Variants of a minibinder against an HxlR family transcriptional regulator

Target, an HxlR family transcriptional regulator: MDLLGDWWTPLVLREAFYGIRRFDDFQRELGIARNTLTNRLRRLVDEGLLEKRLYQSEPRRYDYVLTEKGSDFFGVLAAMSRWGDRWLAGEEGPPVTFHHDACGRDSHAEVVCAACGKPMRAENTSMRMGPGYPQRLRSRSDAQRRFSTA

Starting minibinder: SYIPLFVAFFLFVFLLEYYGKSLMKNPKLRKKFKKLFIKLFKDMKKYLKEYAKKYGEDNEEYQMYYQDFEELFDRLGKLFGGDYDELKDKVYNN

Structure prediction before any mutation:
Amino acid sequence: MDLLGDWWTPLVLREAFYGIRRFDDFQRELGIARNTLTNRLRRLVDEGLLEKRLYQSEPRRYDYVLTEKGSDFFGVLAAMSRWGDRWLAGEEGPPVTFHHDACGRDSHAEVVCAACGKPMRAENTSMRMGPGYPQRLRSRSDAQRRFSTA
Amino acid sequence: SYIPLFVAFFLFVFLLEYYGKSLMKNPKLRKKFKKLFIKLFKDMKKYLKEYAKKYGEDNEEYQMYYQDFEELFDRLGKLFGGDYDELKDKVYNN
């Protein structure tokens, strides 16, 4: 089973983005069984989302730090938070406020086009068949309609 | 494949953890998320049954996933308050 089969992944990564690095801090914040956390941190290291890093040699002590792969997942969590804040937060408001350090303002994530920087939305985005589309599905009439050319 | 199930479950866990208390105060959202809870946990239970048939119930990976199933069911199901017993019945007894 790979990364998506680890059901604690969204919660562990959330804590890592808050700066949690040590086993006991993860356990305290998540409130899960110790053996469960051991297995889940090991899985995230094996999948390349976290790196177990020695920070003290005597006695040997480790923390768990986000890799580039793990850090890239921030965009997924931020987009989910934007939708949840807008449609699910209710009168209580957002549970977390994002502060963008680069511009010094409180804000939220927005999905943008990587080529031009403008907002990418369902009404302004068309889909085309990519090179990874399954060969067995390419000849179907619904695939041809779905990926119509201009 | 089970990838769409895992993606939906990932999103569901995140949304309940962050917004669960707010959701439970809105009767329409509570009802929708209750139906989603039952559906997703039943589908995941089906996945676990298939995994156990293929690899055996003493398989280490299966035991980890089954423990996760139980722990997350309890943690997230308690957000539904008085509906928790109904959730247990519909997911575990069906």
């Amino acid at each position: 089973m790979d990364l998506l089969g680890d059901w604690w992944t969204p919660l562990v990564l959330r804590e890592a983005f808050y700066g949690i690095r040590r086993f006991d801090d993860f356990q305290r914040e998540l409130g899960i069984a110790r053996n469960t956390l051991t297995n889940r941190l090991r899985r995230l290291v094996d999948e390349g989302l976290l790196e177990k890093r020695l920070y003290q040699s005597e006695p040997r002590r480790y923390d768990y730090v986000l890799t580039e792969k793990g850090s890239d997942f921030f965009g997924v969590l931020a987009a989910m938070s934007r939708w949840g804040d807008r449609w699910l937060a209710g009168e209580e408001g957002p549970p977390v406020t994002f502060h963008h350090d680069a511009c010094g303002r409180d804000s939220h994530a927005e999905v943008v086009c990587a080529a031009c920087g403008k907002p990418m939305r369902a009404e302004n985005t068309s889909m085309r068949m990519g090179p990874g589309y399954p060969q067995r599905l390419r000849s179907r009439s619904d695939a041809q309609r779905r990926f119509s050319t201009a | 494949s089970y990838i769409p199930l895992f993606v939906a479950f990932f999103l569901f866990v995140f949304l309940l953890e962050y917004y669960g208390k707010s959701l439970m105060k809105n009767p329409k959202l509570r009802k929708k998320f209750k139906k989603l809870f039952i559906k997703l946990f039943k589908d995941m239970k089906k996945y676990l049954k298939e995994y156990a048939k293929k690899y055996g119930e003493d398989n280490e990976e299966y035991q980890m996933y089954y423990q996760d199933f139980e722990e997350l069911f309890d943690r997230l199901g308690k957000l539904f308050g008085g509906d928790y017993d109904e959730l247990k019945d519909k997911v575990y007894n069906n």

All structures and all changes in binding were predicted, not measured.

Round 1. The binder mutation L23N was scored as detrimental to predicted binding. In the starting design, L23 in helix 1 rested against target L88. The asparagine variant could not be placed reliably, so its contacts were unknown, although a polar amide would plausibly be a poor partner for that leucine. The starting design remained the template, the best design so far and the basis for the next comparison.

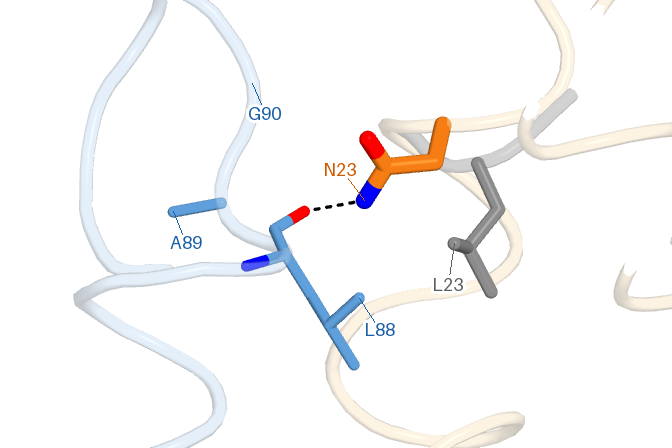
L23N near target L88, A89 and G90, with the old side chain in gray, the new one in orange and target residues in blue. The close-ups each come from a single predicted structure, whose polar contacts are dashed; some don't hold up in repeat predictions, and the text doesn't count them.

Round 2. In the Y19V variant, predicted recognition of the target was essentially intact. Y19 in helix 1 had hydrogen-bonded to target S81 and D85 and lain against G84, D85, L88, A89 and P95. Valine retained only L88. Neighbouring binder Y18 picked up the bond to the target S81 backbone, which may have offset part of the loss. The template was unchanged.

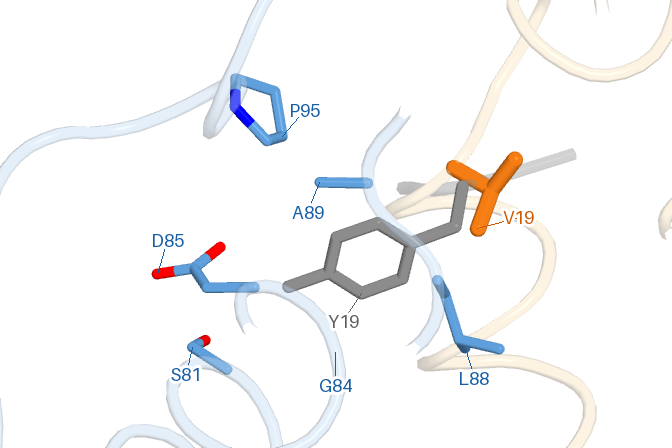
Y19V with target S81, G84, D85, L88, A89 and P95.

Round 3. Checked computationally, E17D+Y65K looked like an upgrade in binding. In helix 1, aspartate 17 kept the glutamate's contact with target L11 and added a salt bridge to target R14. In helix 3, position 65 exchanged a hydrogen bond to target R43 for one to the G5 backbone, and the lysine lay against target W7. Either the new charge pair or the lysine's contacts could have helped, but neither mutation was tested alone. The double mutant became the template.

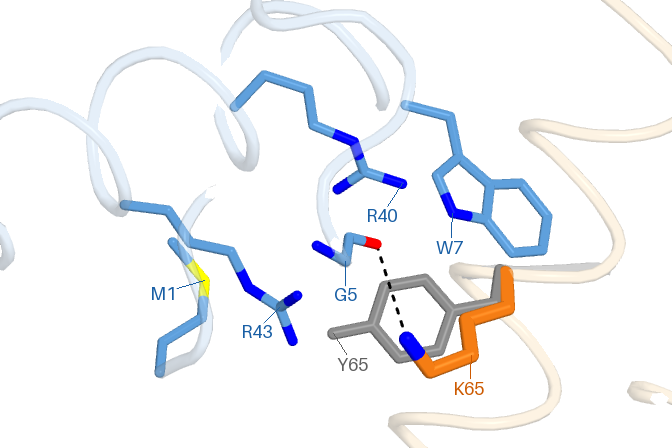
Y65K with target G5, W7, R40 and R43.

Round 4. F6V+F10R impaired predicted binding to the target. Both positions lay in helix 1. F10 had occupied a largely nonpolar patch formed by target L4, T9, P10, F73 and M80, whereas arginine only hydrogen-bonded to the target L3 backbone. Position 6 shifted from target W7 to L4. A charged side chain probably suited the patch poorly, although F6V may have shared the blame. Neither mutation was kept.

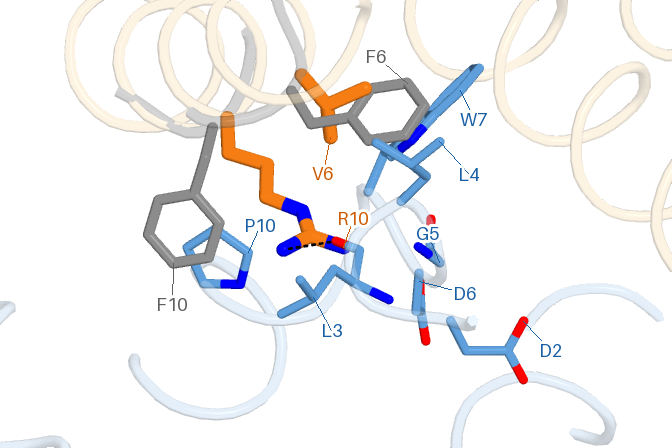
F6V+F10R with target L3, L4, W7 and P10.

Round 5. Scoring of F10Q+K25H predicted a detrimental effect. Glutamine 10 bonded to the backbone of target L3, L4 and D6 but preserved the phenylalanine's packing only at P10. Further along helix 1, histidine 25 lost the lysine's salt bridge to target E92 and hardly reached that residue. The new hydrogen bonds apparently could not make up for these losses, whose separate costs were unresolved. The template was retained.

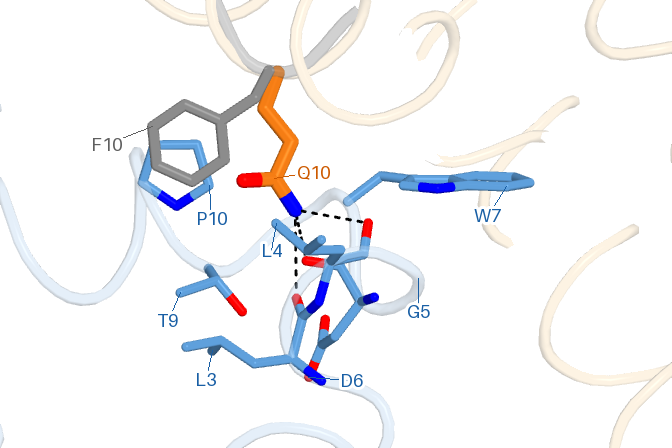
F10Q with target L3, L4, D6 and P10.

Round 6. In the F10M variant, modelled recognition of the target was poorer. Methionine still touched target L4 and P10 but no longer met T9, F73 or M80, and binder V13 lost contact with target P10. This single mutation suggested that hydrophobicity alone was insufficient at position 10, where a broad aromatic ring covered more of the patch than a flexible chain. F10 stayed in the template.

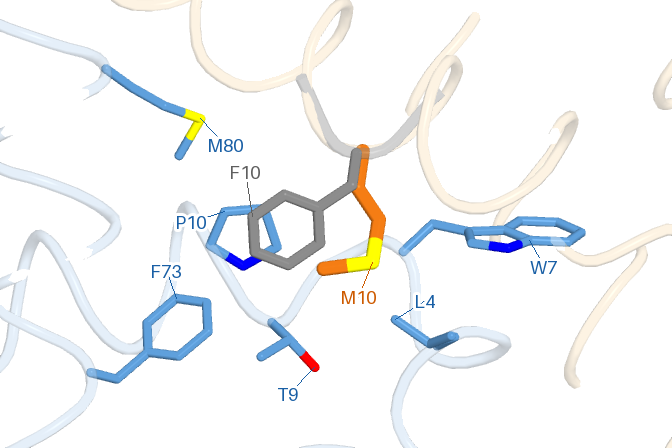
F10M with target L4, T9, P10, F73 and M80.

Round 7. A computational check of L11I indicated a better binder. Leucine and isoleucine at this helix 1 position both lay against target M80. The only new contact was elsewhere, a hydrogen bond from binder D68 to the target W7 backbone. The branched isoleucine may have subtly altered how the helices sat, but the local contacts did not explain the gain. L11I was carried into the template.

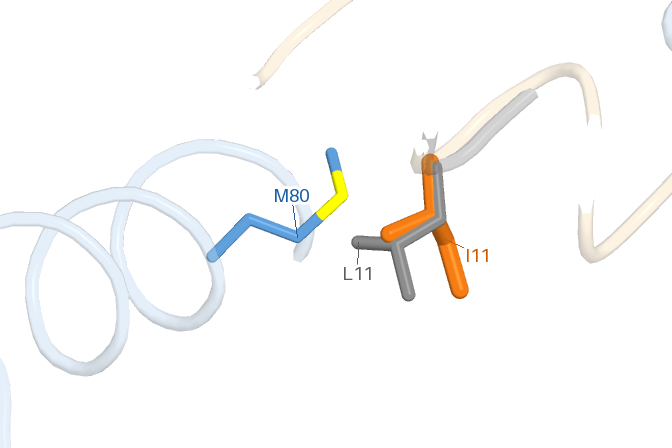
Binder mutation L11I beside target M80.

Round 8. D68N weakened predicted binding. In helix 3, D68 had formed a salt bridge with target R40, bonded to the W7 backbone and touched W7 and W8, while lying close to the like charge of target D6. Asparagine merely rested against W8 and R40, and the backbone of binder M64 also lost its bond to R40. The acid's favorable interactions therefore seemed to outweigh any repulsion from D6. The template kept D68.

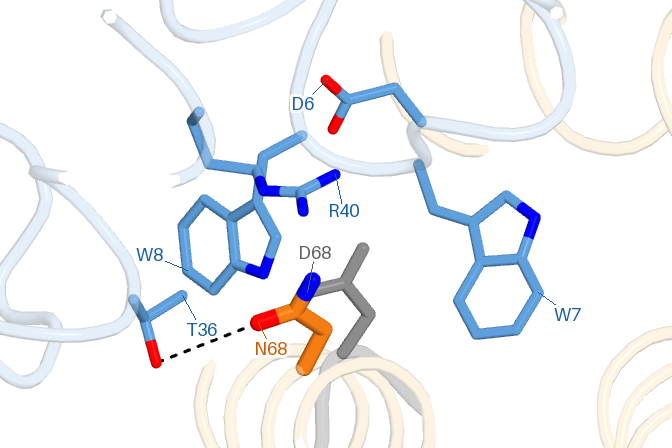
D68N with target D6, W7, W8 and R40.

Round 9. The computed verdict on D17H was unfavorable. Histidine maintained the contact with target L11 but lost the salt bridge to target R14, as expected of a mostly neutral side chain. Adjacent binder Y18 also changed partners, leaving target Y18 and P95 for L11 and E15. The result was consistent with a useful charge pair at position 17, although that rearrangement may have contributed. The mutation was not adopted.

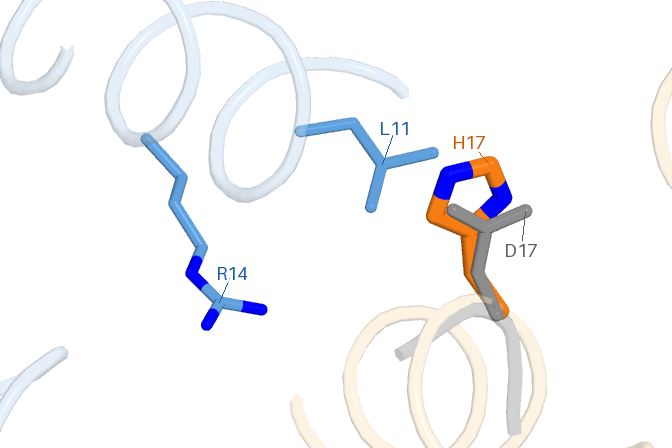
D17H with target L11 and R14.

Round 10. In the Y18T variant, predicted recognition of the target was far better. The binder's tyrosine in helix 1 had lain against target R14, P95 and V96 and hydrogen-bonded to the target's own Y18. Threonine replaced these contacts with a hydrogen bond to R14, the arginine already paired with binder D17. A small hydroxyl-bearing residue may have fitted beside this charge pair more comfortably than a bulky ring, though the contacts alone did not account for the size of the gain. Y18T joined the template.

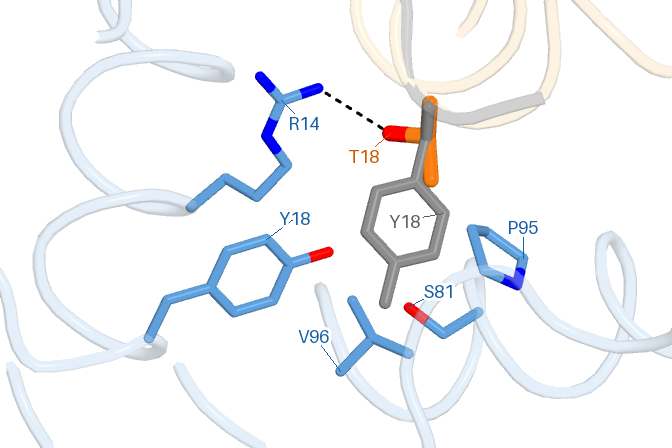
Binder mutation Y18T with target R14, Y18, P95 and V96.

Round 11. When modelled, L16F made little difference to binding. Neither leucine nor phenylalanine at this helix 1 position made lasting contact with the target, and the rest of the interface was unaltered. The larger ring was presumably tolerated because it lay outside the binding surface. The template stayed as it was.

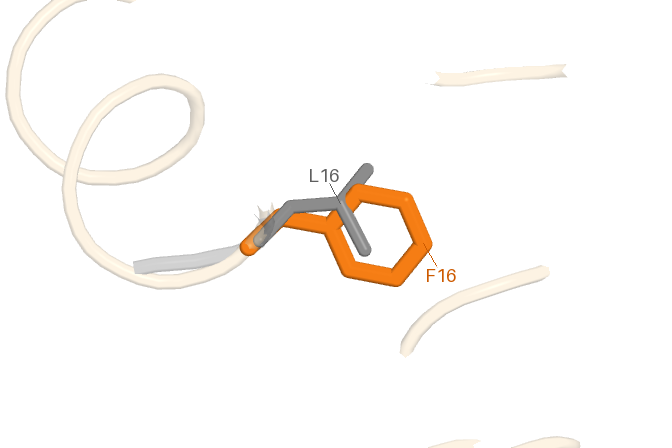
L16F, with no target residue near enough to be shown.

Round 12. L48F severely impaired predicted binding. Both side chains reached target W7 from helix 2, but with phenylalanine present, binder F6 and Y47 lost their contacts with that tryptophan. The extra bulk probably disturbed the cluster of side chains around W7, and a new hydrogen bond from the binder D68 backbone to target W8 did not appear to compensate. L48 was retained.

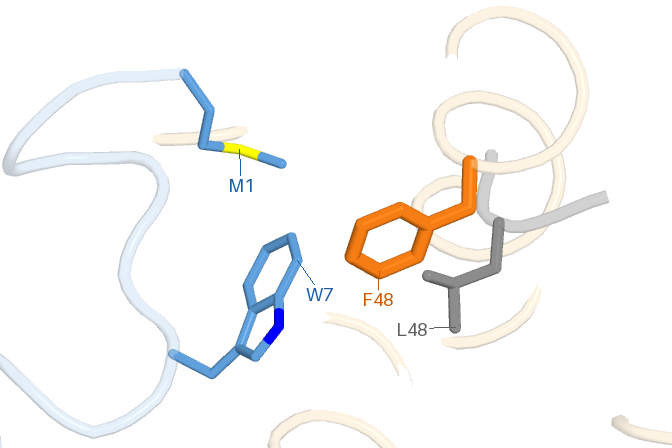
L48F with target M1 and W7.

Round 13. L15Q was scored as inconsequential for predicted binding. Leucine in helix 1 had touched target W83 and L88. Glutamine kept L88, gave up W83, and both lay against target M80 and bonded to its backbone. Binder S22 also gained a bond to the target L88 backbone. The polar side chain may have been tolerated because it found a hydrogen-bonding partner. The template was not changed.

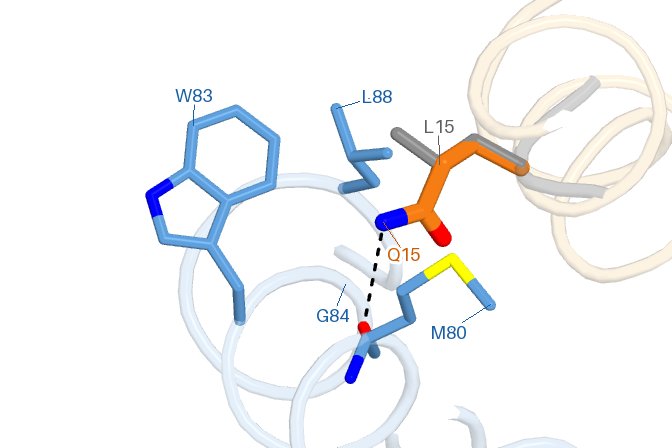
L15Q with target M80, W83, G84 and L88.

Round 14. In the F10I variant, computed recognition of the target was much poorer. Like methionine, isoleucine reached target L4 and P10 but not T9, F73 or M80. Binder V13 again lost target P10, and binder D68 lost its packing and hydrogen bond with target W7. A short, branched side chain seemed unable to stand in for the ring, with effects extending to helix 3. The template kept F10.

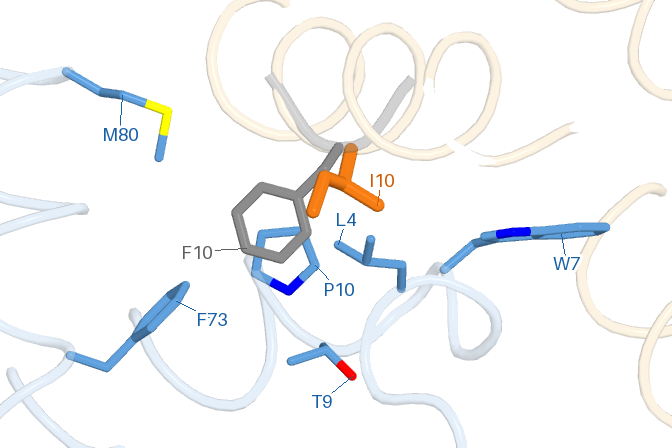
F10I with target L4, T9, P10, F73 and M80.

Round 15. Evaluated computationally, F10M+Q67K looked like a large downgrade in binding. Methionine touched target L4, T9 and P10 but again missed F73 and M80. In helix 3, lysine 67 kept the glutamine's hydrogen bond to target N35 but not that to T36, and binder E71 lost its bond to target W8. F10M had been unfavorable alone, and Q67K may have added to the cost, but the templates differed and Q67K was never isolated. Neither mutation was carried forward.

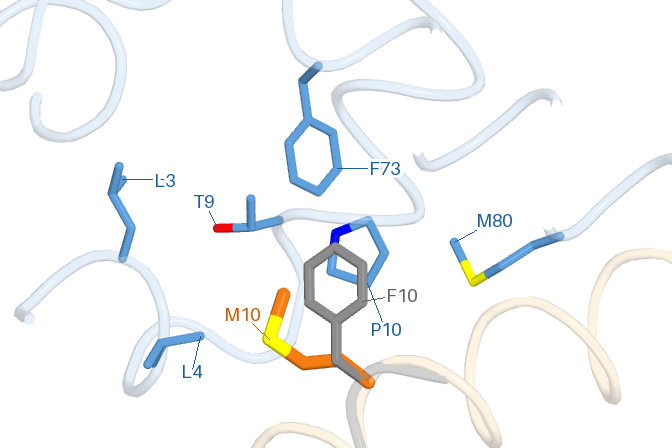
F10M with target L3, L4, T9, P10, F73 and M80.

Round 16. L72V greatly reduced predicted binding. Valine in helix 3 still contacted target W7 and W8, as leucine had, but binder K65 lost both its bond to the target G5 backbone and its contact with W7. Valine is shorter and less favorable in helices than leucine, so it may have changed how helix 3 sat against the tryptophans. The template kept L72.

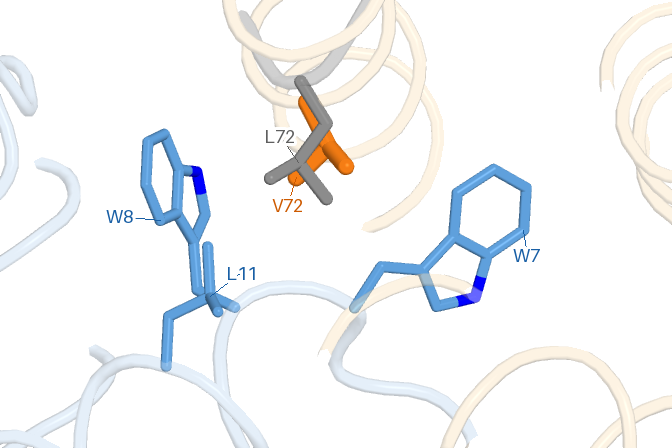
L72V with target W7, W8 and L11.

The best design overall was the round 10 variant, L11I+E17D+Y18T+Y65K relative to the start. It was predicted to bind far better than the starting design, and its interface was modelled with confidence.

Final minibinder: SYIPLFVAFFIFVFLLDTYGKSLMKNPKLRKKFKKLFIKLFKDMKKYLKEYAKKYGEDNEEYQMKYQDFEELFDRLGKLFGGDYDELKDKVYNN

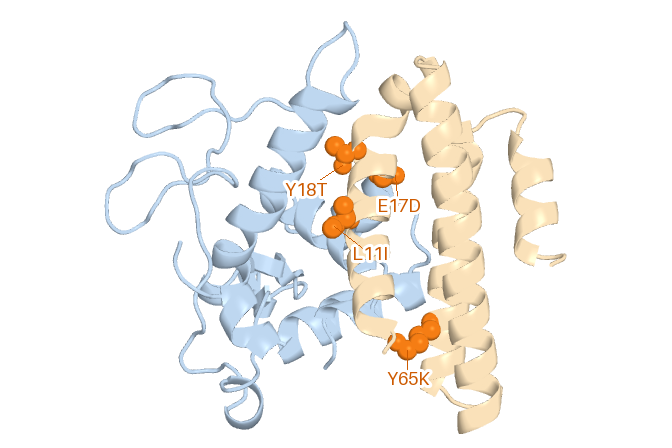
The whole final complex, with the target in pale blue, the binder in pale orange and the side chains that differ from the start as orange spheres.

The predictions favored closely fitted nonpolar side chains at two neighbouring sites. Binder position 10 was best served by phenylalanine, which spanned target L4, T9, P10, F73 and M80; every variant that replaced it ranked lower, even with another hydrophobic residue. Around target W7 and W8, leucines were preferred at binder positions 48 and 72, where a larger and a smaller residue, respectively, were very costly. Isoleucine was also preferred to leucine at binder position 11, against target M80.

Beside the target's arginines, the predictions favored short acidic or polar binder residues: D17 and T18 at R14, and D68 at R40. Binder K65 fitted against target G5 and W7, although its benefit was seen only together with E17D. Around target L88 the demands were looser, since the binder tolerated glutamine at 15 and valine at 19, though not asparagine in place of L23. On these predictions, the main changes to avoid were removing the ring at 10, neutralizing the acids at 17 or 68, restoring the bulky tyrosine at 18, and resizing the leucines that met the target's tryptophans.